# Refining a nanobody against phosphoribosylglycinamide formyltransferase

The target is a phosphoribosylglycinamide formyltransferase from Actinomycetota, or possibly one domain of it. The site spans neighbouring helices, adjoining loops and the end of the chain.

Target sequence: MPHPIMFDDDDPYLIRVREIALALPEATEVVAHGRPTFRCGKMFANYGGGEKGTKVRHDQSILFIPDDSERQALEEDSRFFVPAYLGAYGWLGLLLDDATDWTEVAELLDASYRQIAPKRAIAELDTR

Starting nanobody, the binder: EVQLVESGGGLVQAGGSLRLSCVASGITVEKAVLAWYRQPPGNERDWVATIVLRLINYADSVKGRFTVSRDNAKNTLYLQMNSLEPEDTATYYCWDQNNQIWGQGTLVTVSS

Predicted complex (target, then binder):
């Protein structure tokens, strides 16, 4: 059975996430399990996810692969959560709201992308 | 107080070029999430381009013709517009996402 769609294309936070994520070299969007996923072959971000250990959904969030050096600090920050499923693979989620620092979002997505993108794509990003 | 001031608008013939400036104060353009929008006469405001860090994304209608750049020393964002068409006629606005502040706009008129 197909998953229900859990996002709106008119969501202002999704619009901003798409602008940032799809500007990365070779990035594509694929809707999977009712949610936008962002990929450079491999997945580096999702828009929306459930929180581990609860039935709470965070439909206005980004899931990403944190840099290992930052993981502990991010896990202690209340704006971040451990997502269901992807949390087991070391992903974190960031809650989005009117106070969101979009420079921070861009930095998190850049770091997540760099963990999975091929060297040629990273080299292109570095020349910008 | 965050302020954005656009300039560089004017009348230009189709096929021509124009460079718009957005001078910022109260923020640093190097770190900001900034966008260009445009509002054609009698129409809604349309997204043109966004810049954050090394990332620039363009609306399909302007790709290959418009280029966004920064001058961090002048704290200024630019929109270089080439191969202008009458459909590019609009008031152009600079937008700061984190502070949700618009500039006053600068009018670009492209004549045939």
């Amino acid at each position: 059975m197909p998953h229900p769609i859990m996002f709106d294309d008119d969501d202002p936070y999704l619009i901003r996430v798409r602008e940032i994520a799809l500007a990365l070299p070779e990035a594509t969007e694929v809707v999977a399990h009712g949610r936008p996923t962002f990929r450079c072959g491999k997945m580096f971000a999702n828009y929306g996810g459930g929180e581990k250990g609860t039935k709470v959904r965070h439909d206005q969030s980004i899931l990403f692969i944190p840099d290992d050096s930052e993981r502990q600090a991010l896990e202690e920050d209340s704006r971040f959560f451990v997502p269901a499923y992807l949390g087991a693979y070391g992903w974190l989620g960031l809650l989005l709201d009117d106070a969101t620092d979009w420079t921070e979002v861009a930095e998190l997505l850049d770091a997540s992308y760099r963990q999975i993108a091929p060297k040629r794509a990273i080299a292109e990003l570095d020349t910008r | 107080e965050v302020q954005l001031v656009e300039s560089g608008g004017g009348l230009v013939q189709a096929g021509g070029s124009l460079r718009l400036s957005c001078v910022a104060s109260g923020i640093t353009v190097e770190k900001a999430v900034l966008a260009w929008y445009r509002q054609p006469p009698g129409n809604e405001r349309d997204w043109v381009a966004t810049i954050v860090l090394r990332l620039i994304n363009y609306a399909d209608s302007v790709k290959g013709r418009f280029t966004v750049s920064r001058d961090n020393a002048k704290n200024t964002l630019y929109l270089q517009m080439n191969s202008l068409e009458p459909e590019d006629t609009a008031t152009y606005y600079c937008w700061d996402q984190n502070n949700q502040i618009w500039g006053q706009g600068t009018l670009v008129t492209v004549s045939s």

All structures and binding outcomes here are computational predictions, and none comes from an assay. Residues are numbered sequentially along each chain, without an antibody numbering scheme. Each variant swaps binder residues in the incumbent, the best design so far, and is compared with it.

## 1. N57S

What happens when CDR2's asparagine shrinks to serine? The variant is predicted to bind far more tightly and becomes the incumbent.

Serine keeps the hydrogen bond to the target's Glu19 backbone but gives up contact with Ala23, while the binder's Arg54 gains contact with the target's Leu125. A shorter polar side chain may let the loop settle more comfortably against the helix.

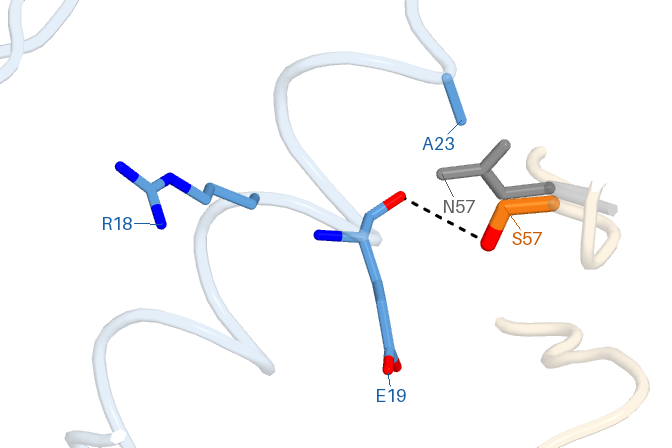
N57S near the target's Arg18, Glu19 and Ala23, with the old side chain gray, the new one orange and target residues blue. Here and below, any dashes link polar atoms that lie close in one sampled model; some don't hold up in repeat predictions, and the text doesn't count them.

## 2. R54V, Q97E and N98Y

How do one CDR2 swap and two CDR3 swaps fare together? Predicted binding is much weaker, and no reliable pose emerges.

In the incumbent, Arg54 hydrogen-bonds to the backbone of the target's tail, Gln97 to its Arg16, and Asn98 to its Asp101, Trp102 and Thr103. Valine, glutamate and tyrosine could disturb this polar network in several places, so no single swap can be blamed.

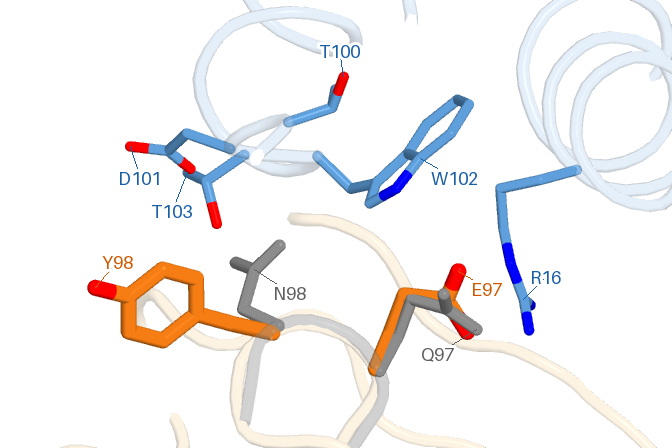
Q97E and N98Y, laid onto the incumbent's pose, near the target's Arg16, Asp101, Trp102 and Thr103.

## 3. L53F

What does phenylalanine do in place of this CDR2 leucine? It is predicted to weaken binding greatly.

Leucine rests against the target's Ala106 and Glu107, whereas the variant cannot be placed with confidence. Both side chains are hydrophobic, so the likely difficulty is fitting a broad, rigid ring against the helix.

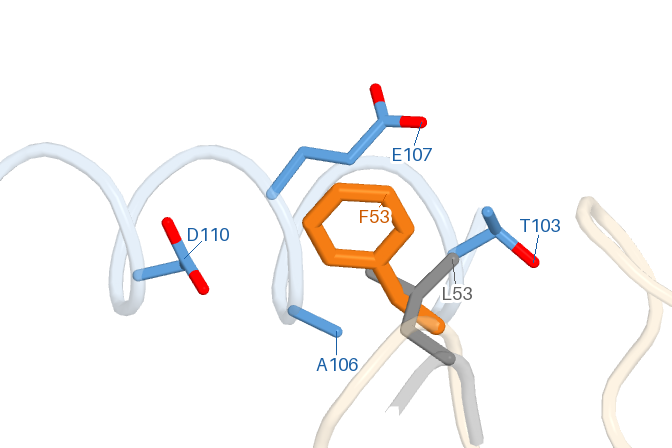
L53F beside the target's Thr103, Ala106, Glu107 and Asp110.

## 4. R54N

How does a neutral amide compare with arginine in CDR2? Predicted binding is about the same, and the incumbent stays.

Arginine lies along the target's tail, hydrogen-bonding to the backbone of Asp126 and Arg128, but sits near the like-charged Arg114. Asparagine sheds that charge, bonds to the target's Leu125 backbone and touches Arg128, while the binder's Leu55 loses the target's Ile20. Less repulsion may offset less contact.

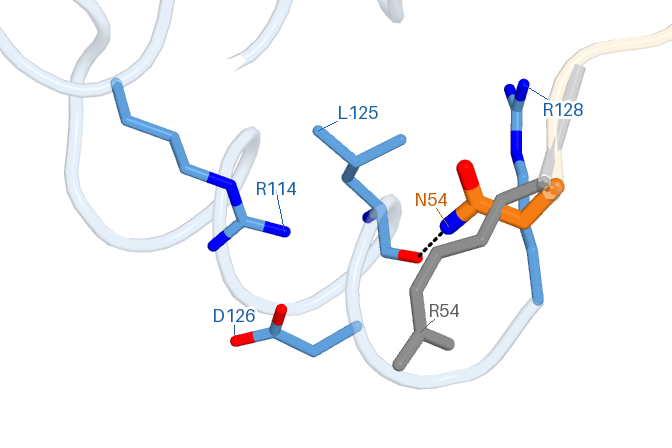
R54N near the target's Arg114, Leu125, Asp126 and Arg128.

## 5. V33W

What if CDR1's valine becomes tryptophan? The variant is far inferior by the score.

Valine sits against the target's Trp102. Two aromatic rings can stack favourably when they have room, but the modelling finds no dependable pose here, suggesting that the space is too tight.

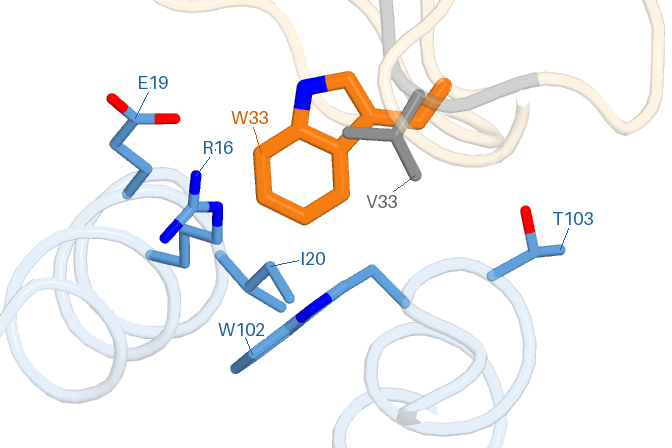
V33W among the target's Arg16, Ile20, Trp102 and Thr103.

## 6. V52R

How does arginine fare in place of CDR2's valine? It is predicted to bind much worse.

Valine makes a nonpolar contact with the target's Ala106, and with arginine the pose becomes uncertain. A long, charged side chain probably struggles to find both space and polar partners there.

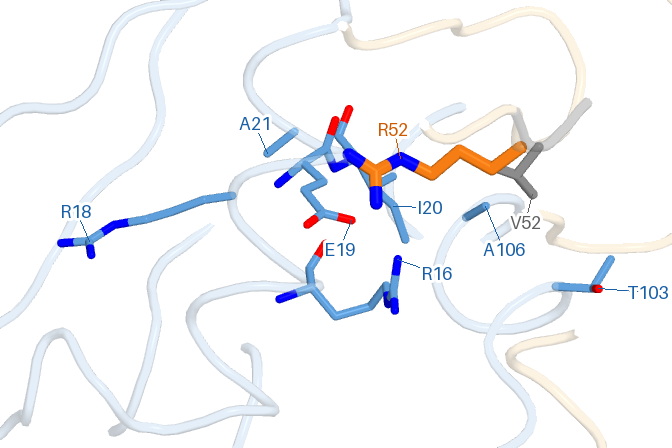
V52R, laid onto the incumbent's pose, near the target's Glu19, Ile20, Thr103 and Ala106.

## 7. T50Q

What follows from trading CDR2's threonine for the longer glutamine? Predicted binding is much weaker.

Threonine hydrogen-bonds to the target's Glu19. Glutamine only leans on that residue and bonds to the target's Arg16 instead. Hydrogen bonds are evidently not interchangeable: the short hydroxyl side chain may hold Glu19 in a geometry the longer amide cannot match.

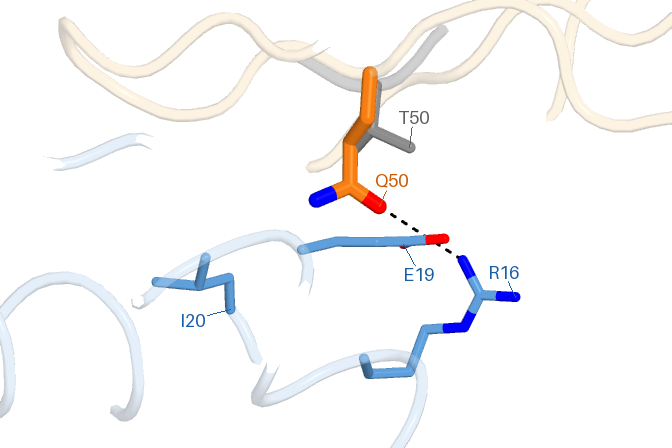
T50Q beside the target's Arg16, Glu19 and Ile20.

## 8. Q97M

What about methionine for this CDR3 glutamine? The swap is predicted to strengthen binding, and the variant becomes the incumbent.

Methionine forgoes glutamine's hydrogen bond to the target's Arg16 but still nestles against Arg16 and Trp102. Its flexible, nonpolar chain plausibly suits the arginine's hydrocarbon stem and the tryptophan's ring.

Other contacts shift too. The binder's Tyr37 and Thr50 gain contacts with the target's Glu19, and Val33 with its Thr103. The binder's Leu55 loses the target's Ile20 and Ala23, and Asn98 loses its bond to Asp101.

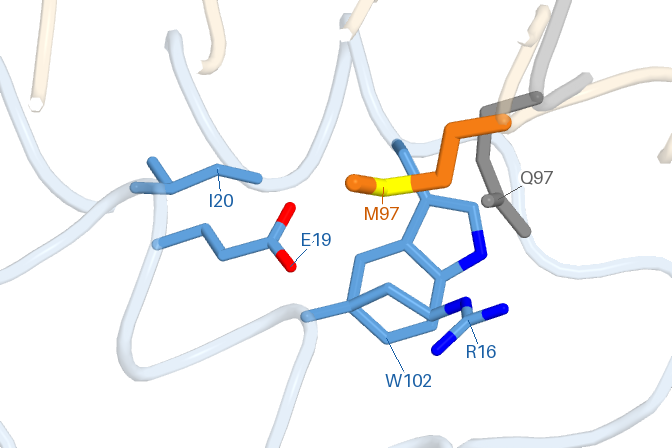
Q97M near the target's Arg16, Glu19, Ile20 and Trp102.

## 9. L55M

How does methionine compare with this CDR2 leucine? Predicted binding is essentially unchanged, so the incumbent stays.

Leucine touches the target's Leu24, and methionine reaches Ala23 and Ala106 as well. However, the binder's Arg54 loses a bond to the target's Leu125 backbone, and its Trp95 loses contact with Arg16. These changes may cancel out.

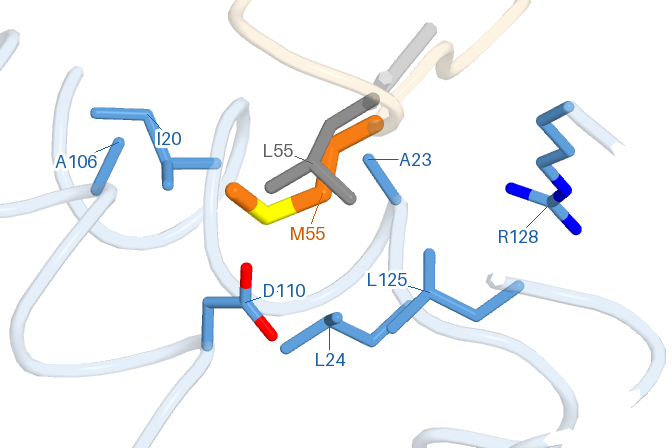
L55M near the target's Ala23, Leu24 and Ala106.

## 10. V52L

What difference does one extra carbon make in CDR2? The leucine variant is predicted to bind far more weakly.

The incumbent's valine lies against the target's Thr103 and Ala106, while leucine yields no trustworthy pose. Leucine is uncharged, so its sharing arginine's outcome points to size or shape as the constraint.

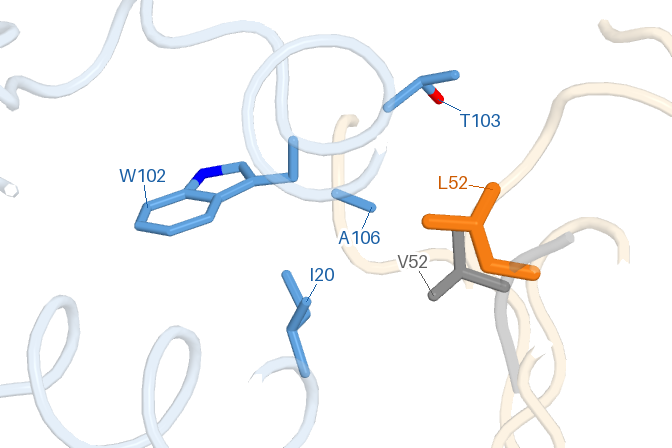
V52L beside the target's Ile20, Trp102, Thr103 and Ala106.

## 11. S57Y

What if CDR2's serine gives way to tyrosine? The variant is predicted to bind much worse, with no well-defined pose.

In this incumbent, serine bonds to the target's Glu19 backbone and touches Ala23. Tyrosine also carries a hydroxyl, but at the far end of a ring. Together with N57S, this suggests that the helix passes close by and favours a short side chain.

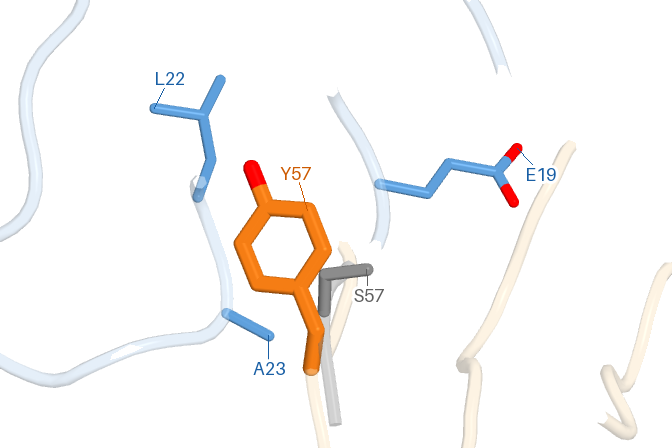
S57Y beside the target's Glu19, Leu22 and Ala23.

## 12. K31Y

How does tyrosine fare in place of CDR1's lysine? The two are about level by the score, and the incumbent stays.

Both hydrogen-bond to the target's Thr103 through their own backbone. That bond needs no particular side chain, which probably explains why so different a residue is tolerated.

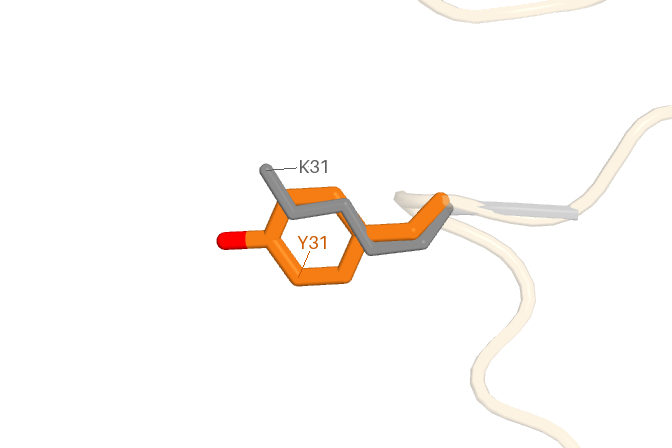
K31Y, with no target residue close enough to be drawn.

## 13. V33L

What happens with leucine at this CDR1 position? It is predicted to weaken binding sharply.

Valine contacts the target's Trp102 and Thr103, but the leucine variant has no convincing placement. As with tryptophan, crowding is the likely cause, and even a modest enlargement seems too much.

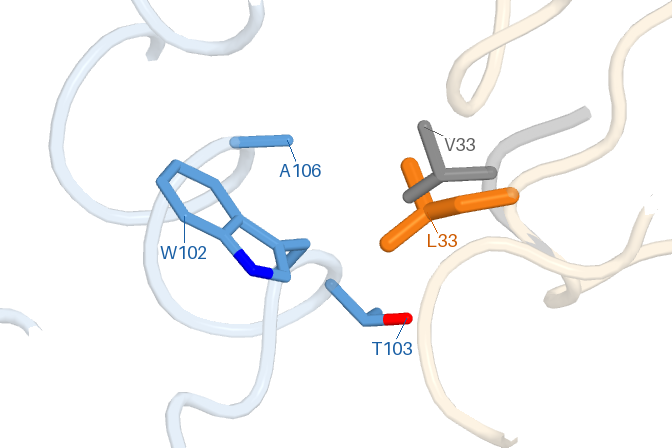
V33L near the target's Trp102, Thr103 and Ala106.

## 14. V52W

How does an aromatic ring fare at this CDR2 position? The variant is far inferior by the score.

Valine's fit against the target's Thr103 and Ala106 gives way to an uncertain pose. Charged, aliphatic and aromatic replacements have now fared alike, and all are larger than valine, which supports a limit on space.

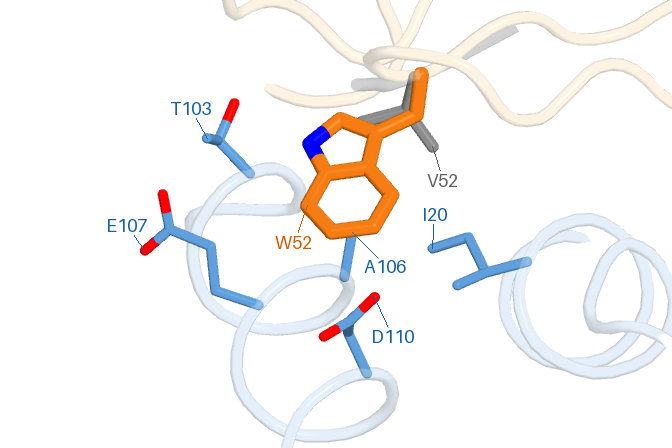
V52W among the target's Ile20, Thr103, Ala106 and Glu107.

## 15. R54G

What if CDR2's arginine loses its side chain altogether? The variant is predicted to bind more weakly.

Glycine removes the like charge near the target's Arg114, but also the bonds to the backbone of Leu125 and Asp126, and it only grazes Arg128. The binder's Leu55 picks up the target's Leu125 and Arg128, while its Val33 loses Thr103. Since asparagine was tolerated, a polar grip on the tail may matter more than charge. Glycine could also loosen the loop.

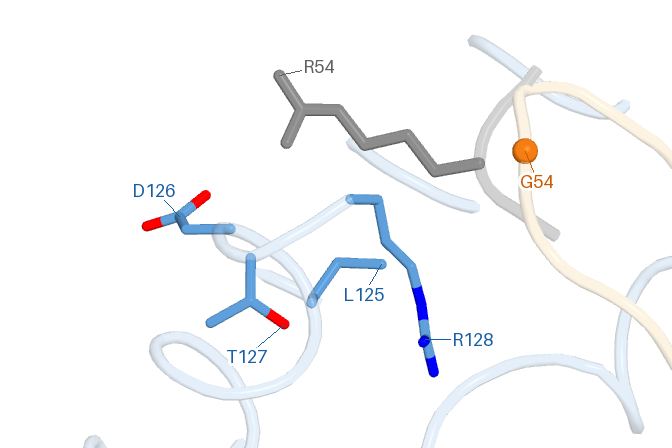
R54G beside the target's Leu125, Asp126, Thr127 and Arg128.

## 16. K31R, V33A and L55M

What do two CDR1 swaps and one CDR2 swap do together? The variant is predicted to bind better and becomes the incumbent, carrying all three forward.

The binder's Arg31 keeps the backbone bond to the target's Thr103 and adds a salt bridge to Glu107. Ala33 retains the target's Trp102 but leaves Thr103, and Met55 reaches its Ala23 and Ala106 besides Leu24. The binder's Leu53 gains the target's Thr103 and Asn98 regains its bond to Asp101, while Tyr37 and Arg54 lose bonds to the target's Glu19 and Leu125, respectively.

L55M alone made little difference, so the gain may come from CDR1 or from the combination. No single swap can be credited.

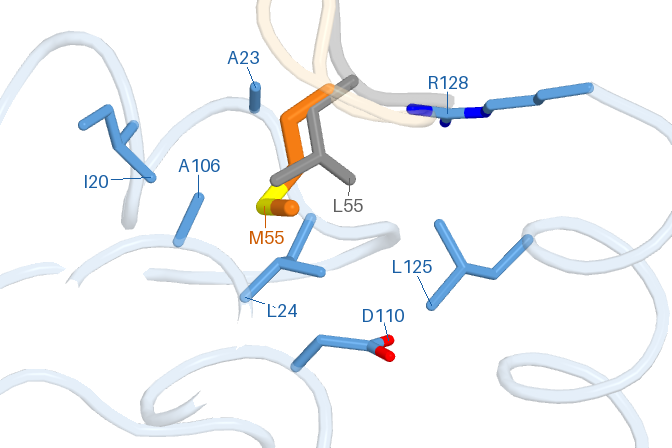
L55M, one of the three swaps, near the target's Ala23, Leu24 and Ala106.

## 17. R31H

How does histidine compare with CDR1's new arginine? Predicted binding stays about the same, and the incumbent remains.

The backbone bond to the target's Thr103 survives, while the salt bridge to Glu107 disappears. The bridge therefore seems to contribute little, as is common for charge pairs exposed to water.

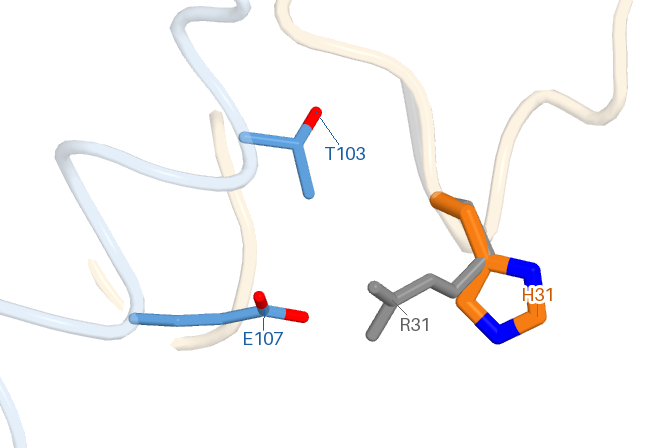
R31H near the target's Thr103 and Glu107.

## 18. Q100A

What comes of trimming this CDR3 glutamine to alanine? The variant is predicted to bind about as well, and the incumbent stays.

Glutamine only brushes the target's Arg16 and Asp98, and alanine makes no lasting contact. The position appears peripheral to the interface.

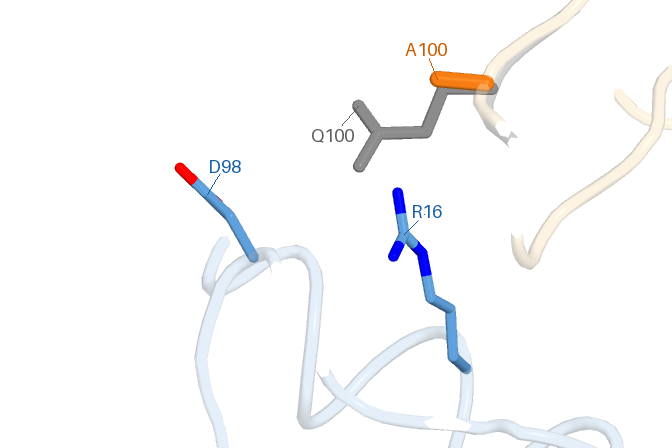
Q100A near the target's Arg16 and Asp98.

## What this target wants from a binder

The best design overall is variant 16, carrying K31R, V33A, L55M, N57S and Q97M. It is predicted to bind far better than the starting nanobody, and its interface is modelled with confidence.

Final sequence: EVQLVESGGGLVQAGGSLRLSCVASGITVERAALAWYRQPPGNERDWVATIVLRMISYADSVKGRFTVSRDNAKNTLYLQMNSLEPEDTATYYCWDMNNQIWGQGTLVTVSS

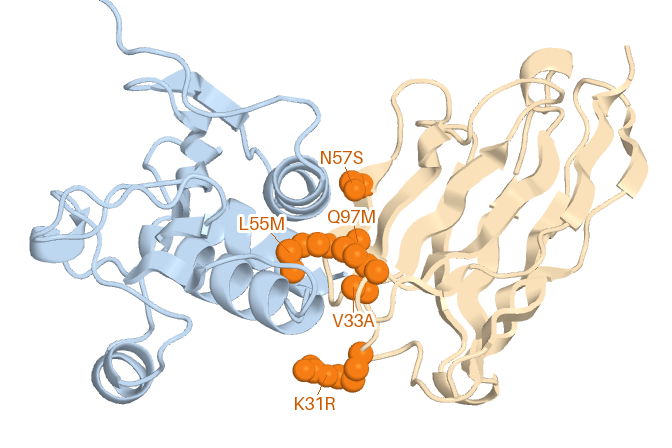
The final complex, with the target pale blue, the binder pale orange and side chains that differ from the start as orange spheres.

The predictions favour a close, compact fit against the target's helices. On the binder, that means a small nonpolar residue at 33 against the target's Trp102, valine at 52 against its Ile20, Thr103 and Ala106, and leucine at 53 along the same helix as Ala106. Short hydroxyl side chains at binder positions 50 and 57 suit the target's Glu19 and its backbone.

In CDR3, the predictions favour methionine at 97 against the target's Arg16 and Trp102. The binder's Asn98 bonds to the target's Asp101, Trp102 and Thr103, though it was never swapped alone. Binder position 54 appears to need a polar side chain that reaches the tail's backbone, and either leucine or methionine serves at 55, beside the target's Leu24. The side chains at binder positions 31 and 100 seem to matter little.

The main thing to avoid is added bulk at binder positions 33, 50, 52, 53 and 57, where every enlargement tried is predicted to weaken binding greatly. Glycine at 54 is also disfavoured.